Q: The target is holo-[acyl-carrier-protein] synthase from Candidatus Calescamantes bacterium: MMVKGVGIDIIRISRVEKVYSTHGERFLKRVFSDEEIRYILRSEAKFLERVASTFSAKEAVFKTIGMKRPIIFREIEIIRKPFPSVRIYGHTKDEALRKGIHQIFVSISHDGDLCITIAIAVG

The starting nanobody is: EVQLVESGGGLVQAGGSLRLSCVASGITIKNKNLAWYRQPPGNERDWVATILPRSTYYADSVKGRFTVSRDNAKNTLYLQMNSLEPEDTATYYCWDYDTKIWGQGTLVTVSS

This is the structural model for those sequences.
């Protein structure tokens, strides 16, 4: 397997809070799958952190593929059971496969108001 | 100033039903994201259900048995619990995602 792309994204939780405060549930439904929303909702103390980290992870994954924007966020699903993993669907999957990407790994971290995700696409 | 007050807990036999209430003051619950959590004795607090303005989500362990709802006129969140099992024994709390406050909790004990 060879590294086909690396993506990194850093985002402030406070910036995500602004987007969420403006758009609410509509934002959640447009960006996240139901399974992602369940993960986000399960932790009372980490709600906004989980919104931000999941959103950032999708950005990082997108960057590994090297596609033109806009991102189709619901085509990149971040699974948190048992470990963080990535599922890709639709056009995003077709583009990843065409570029020889067969698997994408993510690592997610946060400290205070910052969330950071690194993604590594391999093929 | 913002308060959430749960009530409706008690002792019930397995297979029974209870309806919990969470009365809010200092905020209007219309269009808010609210949740029920529970803390079994000696365990961590677990998520039970969340109500968003136009959708609801449930933990796998309660899906099909519990229903979350709200009454905007009474500023009250409800949790209807049916087919109760001993594993449902816990202190139940309501939670507001925006203000990040908890209620004081209401104890539900399900006997076998």
């Amino acid at each position: 397997m060879m590294v086909k792309g690396v993506g990194i994204d850093i985002i402030r939780i406070s910036r995500v809070e602004k987007v969420y405060s403006t758009h609410g549930e509509r934002f959640l439904k447009r960006v996240f799958s139901d399974e992602e929303i369940r993960y986000i909702l399960r932790s009372e103390a980490k709600f906004l952190e989980r919104v931000a980290s999941t959103f950032s992870a999708k950005e990082a994954v997108f960057k590994t593929i090297g596609m033109k924007r806009p991102i189709i966020f619901r085509e990149i699903e971040i699974i948190r059971k048992p470990f963080p993993s990535v599922r890709i669907y639709g056009h995003t999957k077709d583009e990843a496969l065409r570029k020889g990407i067969h698997q994408i790994f993510v690592s997610i971290s946060h400290d205070g108001d910052l969330c950071i995700t690194i993604a590594i696409a391999v093929g | 100033e913002v308060q959430l007050v749960e009530s409706g807990g008690g002792l019930v036999q397995a297979g029974g039903s209870l309806r919990l209430s969470c009365v809010a003051s200092g905020i209007t619950i219309k269009n808010k994201n609210l949740a029920w959590y529970r803390q079994p004795p000696g365990n961590e607090r677990d998520w039970v259900a969340t109500i968003l303005p136009r959708s609801t989500y449930y933990a796998d362990s309660v899906k099909g048995r519990f229903t979350v709802s709200r009454d905007n006129a009474k500023n009250t969140l409800y949790l209807q619990m049916n087919s109760l099992e001993p594993e449902d024994t816990a202190t139940y709390y309501c939670w507001d995602y925006d203000t990040k406050i908890w209620g004081q909790g209401t104890l539900v004990t399900v006997s076998s």

All structures and binding effects here are computed predictions, not experimental measurements.

Numbering each chain sequentially, what does Y57S do to the binder?

A: Y57, in CDR2, hydrogen-bonds to target K29 and D34 and lies against D34, I37 and L41. The mutant ranks far worse than the start. It has no reliable pose, probably because serine cannot span the surface that tyrosine covers.

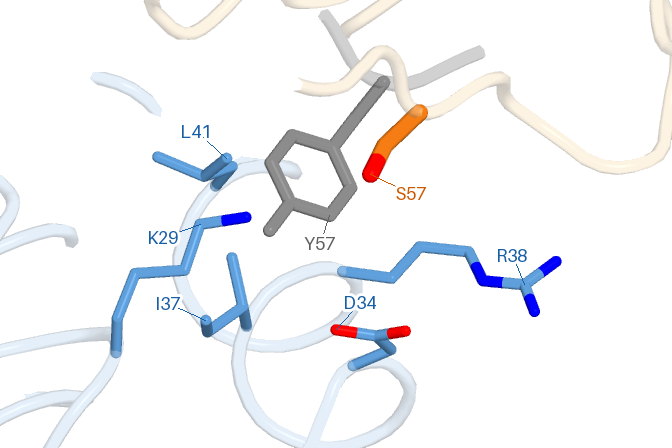
Y57S beside target K29, D34, I37, R38 and L41, with the old side chain gray, the new one orange and the target's residues blue. Throughout, dashed lines are the polar contacts of just the one model drawn; a bond that most other predictions lack is treated as absent in the text.

Q: What about R54H, also in CDR2?

A: R54 makes a backbone hydrogen bond to target E25 and sits near the similarly charged target R26. The ranking is essentially unchanged, so the start remains the running best. Histidine keeps the bond and removes the charge conflict, suggesting that the repulsion costs little.

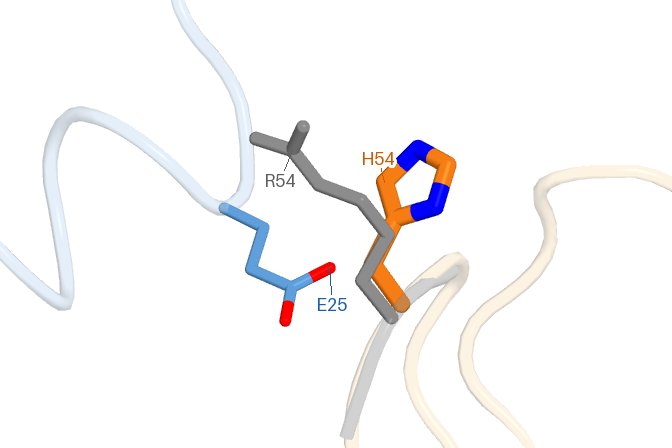
R54H beside target E25.

Q: And P53K/Y57M?

A: P53, in CDR2, rests on target E25, while Y57 reaches K29, D34, I37 and L41. The predicted effect is strongly negative. No dependable pose emerges. Losing tyrosine's hydrogen bonds may contribute, but the two effects cannot be separated.

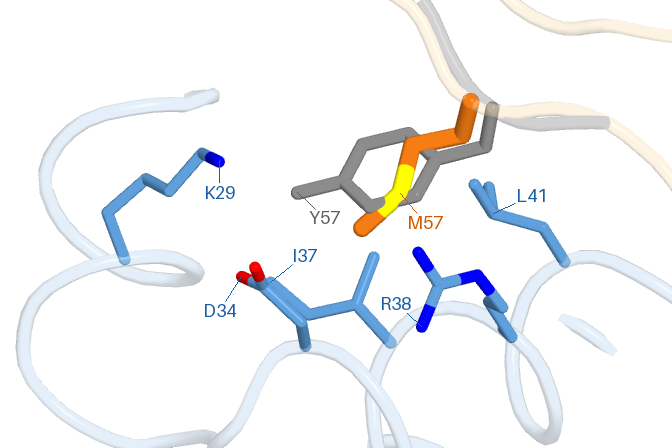
Y57M beside target K29, D34, I37, R38 and L41.

Q: How does L52H fare?

A: This CDR2 leucine touches target E25. Replacing it is predicted to weaken binding greatly. Histidine still touches E25, and binder K100 gains a salt bridge to target E17, but Y57 loses its bond to target D34, and Y58 and D60 lose theirs to target R38. A polar ring may fit poorly here and shift the binder.

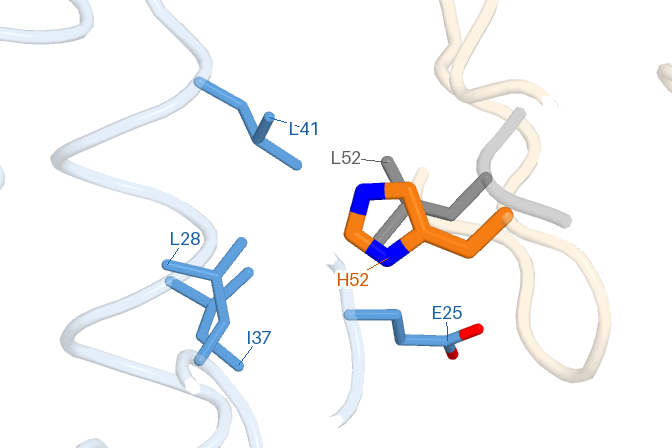
L52H beside target E25, L28, I37 and L41.

Q: What happens with P53N/Y97T?

A: P53 contacts target E25; Y97, in CDR3, bonds to the backbone of target L41 and leans on L41 and F47. This mutant ranks worse. Asparagine only grazes E25, and threonine retains just F47. Binder S55 gains a bond to target K29 as Y57 loses its own, and R54 and S55 lose bonds to E25. Either substitution could be responsible.

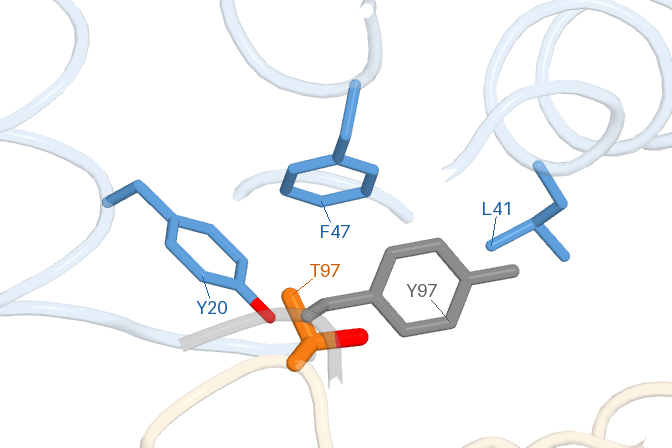
Y97T beside target Y20, L41 and F47.

Q: And T50I/S55G, both in CDR2?

A: T50 sits against target L41, and S55 hydrogen-bonds to target E25. The pair is predicted to destabilize the complex severely. The binder cannot be placed with confidence. Isoleucine might crowd L41, or glycine might loosen the loop.

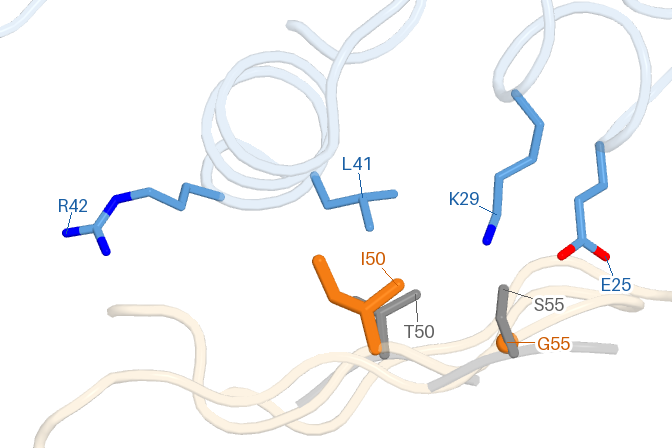
T50I/S55G laid onto the earlier design's pose, beside target E25, K29, L41 and R42.

Q: What does N33L do?

A: N33, in CDR1, hydrogen-bonds to target Y20. The substitution is predicted to strengthen binding, and this mutant becomes the running best. Leucine nestles against target Y20 and F47, although binder Y58 and D60 lose their links to target R38. The aromatic patch seems to suit a moderately sized hydrophobic partner.

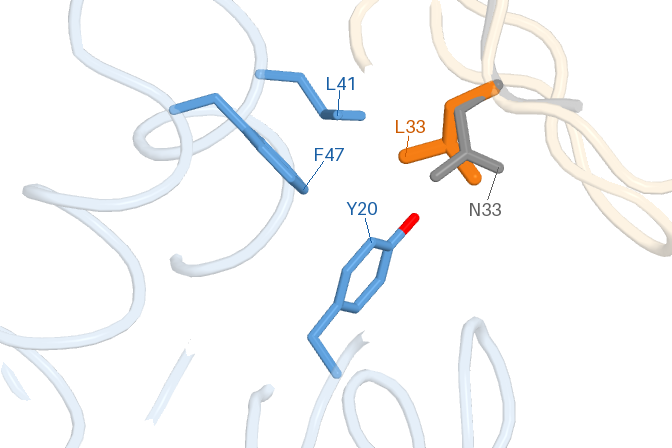
N33L beside target Y20, L41 and F47.

Q: What if only P53N is added to that?

A: Proline lies against target E25, and the mutant ranks far worse than the running best. Asparagine keeps that contact and others appear, including a bond from binder S55 to target K29, but binder R54 loses its backbone bond to E25. Proline's rigidity may hold the loop in a useful shape.

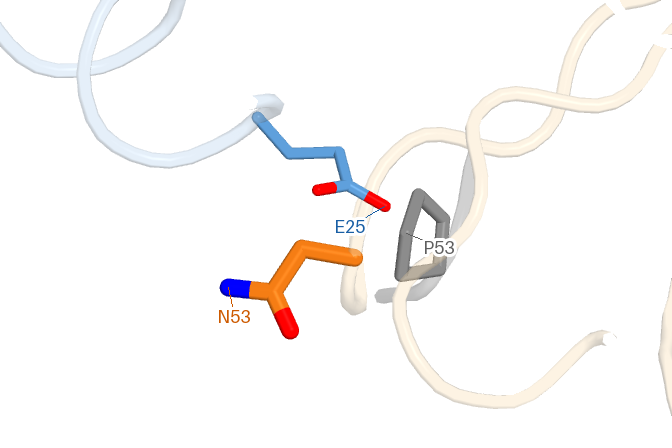
P53N beside target E25.

Q: How about L52M?

A: L52 touches target E25. Methionine is predicted to boost binding and joins N33L in the running best. It reaches target L28 and L41 as well as E25. Binder D98 gains a hydrogen bond to target Y20, while L33 loses touch with target F47. A flexible, nonpolar chain plausibly fills this space better than branched leucine or polar histidine.

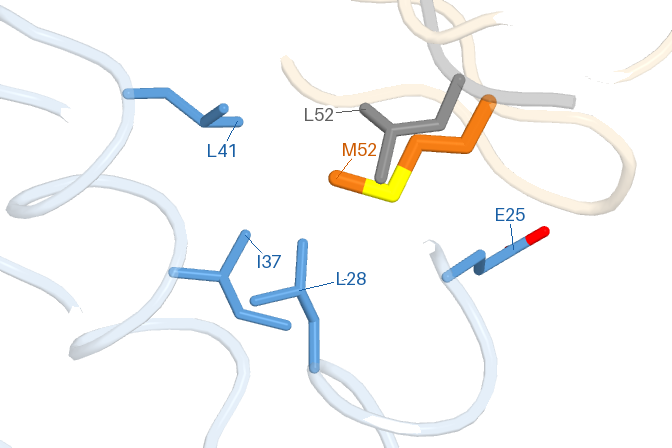
L52M beside target E25, L28, I37 and L41.

Q: And T50K?

A: T50 contacts target L41. Lysine is predicted to diminish binding sharply. There is no trustworthy pose to inspect, but a long, charged chain probably fits badly beside that leucine.

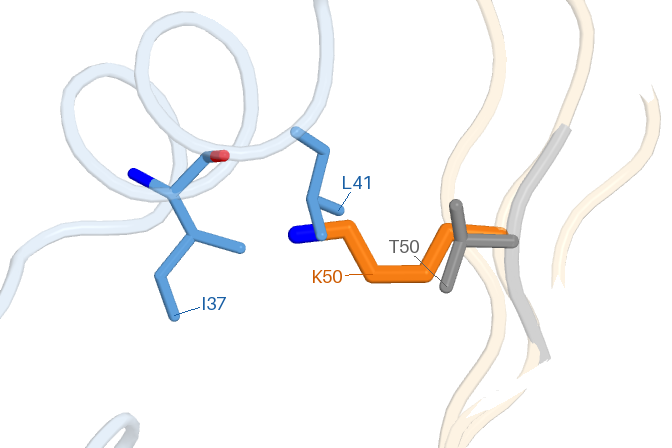
T50K laid onto the earlier design's pose, beside target I37 and L41.

Q: What comes of L33F/Y57K?

A: L33 rests on target Y20; Y57 bonds to target K29 and D34 and covers I37 and L41. The mutant ranks far worse. Phenylalanine nevertheless spreads over target Y20, G24, E25, L28, L41 and F47, while lysine forms a salt bridge with D34 and touches I37, R38 and L41. Binder M52 loses target L28. Crowding at 33, the missing tyrosine, or both may outweigh the added contacts.

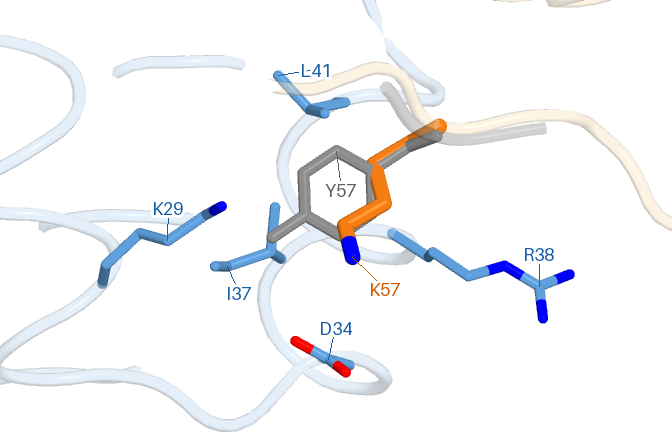
Y57K beside target K29, D34, I37, R38 and L41.

Q: What about P53H?

A: P53 again starts against target E25. The predicted effect is negative. Histidine makes a backbone bond to E25, but binder S55 loses its own while gaining a bond to target K29, and M52 loses target L28. This too suggests that proline organizes the loop.

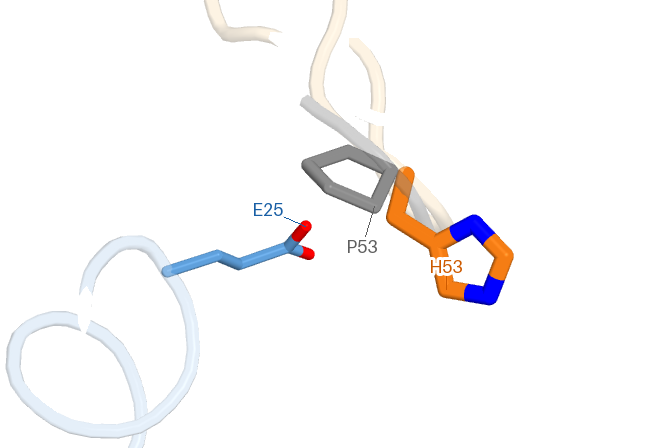
P53H beside target E25.

Q: How does T28S fare?

A: Binder T28, in CDR1, has no consistent contact with the target. The predicted effect is neutral, and the substitution is not kept. Serine makes no lasting contact either, which probably explains the result.

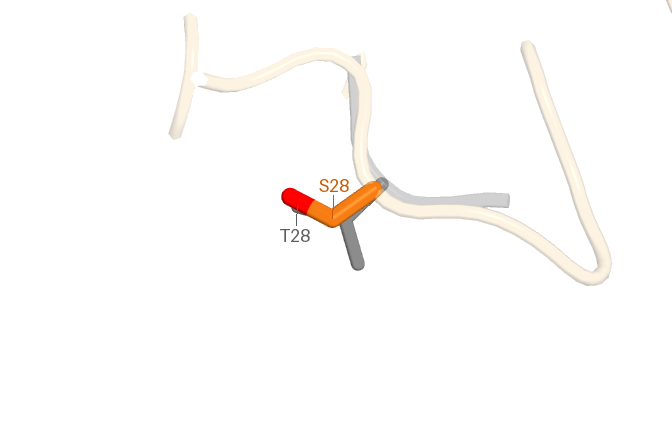
T28S, with no target residue close enough to draw.

Q: And L33W?

A: L33 touches target Y20. Tryptophan is predicted to weaken binding. It covers target Y20, G24, E25, L28 and F47, but binder M52 loses L28, P53 loses E25, and Y57 loses its bond to target D34. The large ring appears to gain its contacts at CDR2's expense.

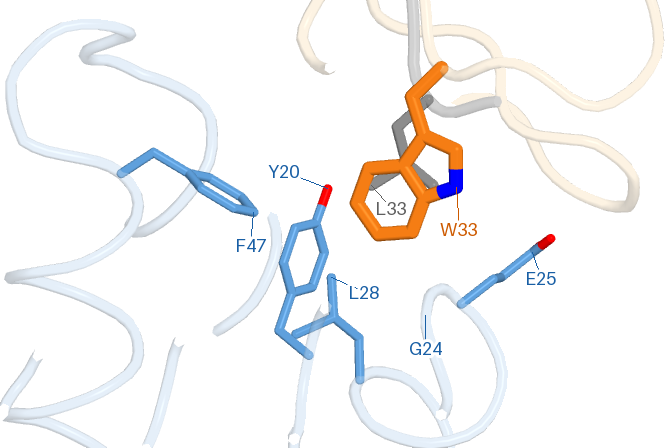
L33W beside target Y20, G24, E25, L28 and F47.

Q: What does K32H/R54S do?

A: K32, in CDR1, has no persistent target contact, and R54 makes its backbone bond to target E25. The pair is predicted to stabilize the complex, so both enter the running best. H32 also lacks a steady contact, whereas S54 keeps the backbone bond and adds a side-chain bond to E25. Binder D98 settles against target Y20, and M52 loses target L28. Serine's hydroxyl pairing with the carboxylate is a plausible cause, though neither substitution is tested alone.

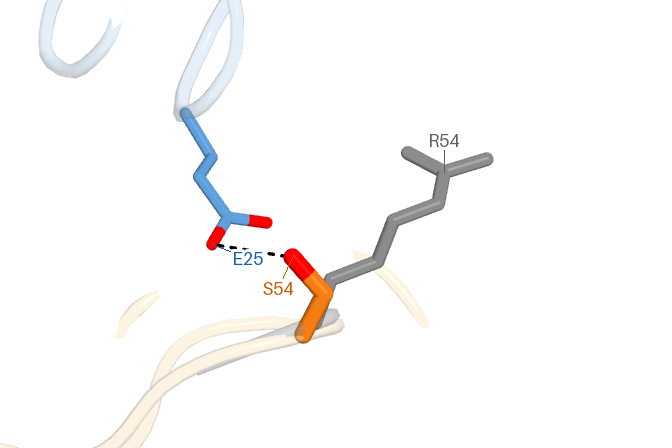
R54S beside target E25.

Q: And T50R?

A: T50 still sits against target L41. This mutant ranks far worse and is not kept. No reliable pose is found; as with lysine, length and charge probably do not suit the site.

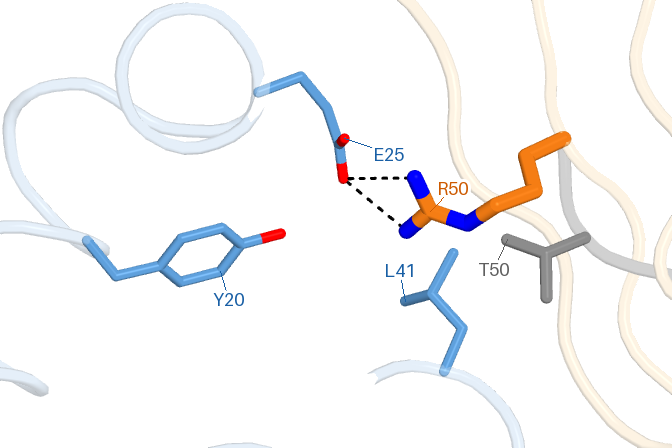
T50R laid onto the earlier design's pose, beside target Y20, E25 and L41.

Q: Which design is best overall?

A: K32H/N33L/L52M/R54S ranks far better than the start and has a confidently predicted interface. Its sequence is: EVQLVESGGGLVQAGGSLRLSCVASGITIKNHLLAWYRQPPGNERDWVATIMPSSTYYADSVKGRFTVSRDNAKNTLYLQMNSLEPEDTATYYCWDYDTKIWGQGTLVTVSS

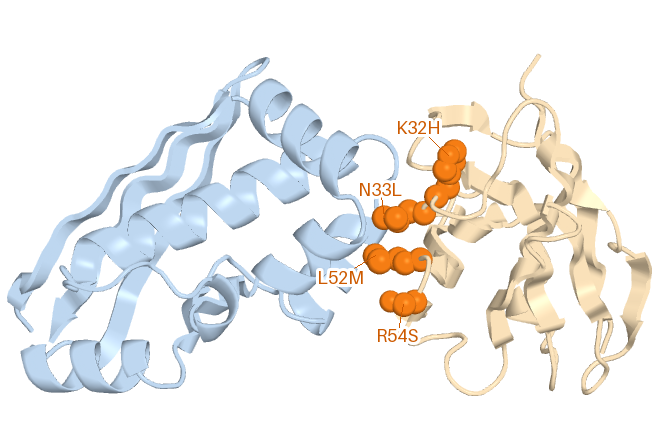
The whole final complex, with the target pale blue, the binder pale orange and the side chains that differ from the start as orange spheres.

Q: What does this target want from a binder?

A: The predictions favor close packing around target L41, supplied by binder W47, T50, M52, Y57 and Y97, with Y37 and Y97 bonding to its backbone. Binder Y37, W95 and W102 lie against target E44. In the final model, binder D98 bonds to target Y20, and D60 and K100 form salt bridges with target R38 and E17, respectively.

Among the positions varied, they favor a medium-sized hydrophobic residue at 33 facing target Y20, compact threonine at 50, flexible methionine at 52 and proline at 53. Tyrosine at 57 combines packing with bonds to target K29 and D34, and small hydrogen-bond donors at 54 and 55 appear to suit target E25.

They disfavor long, positively charged chains at 50, histidine at 52 and tryptophan at 33, and every mutant replacing P53 or Y57 ranks worse. Extra contacts from a bulky ring seem not to pay when they disturb CDR2.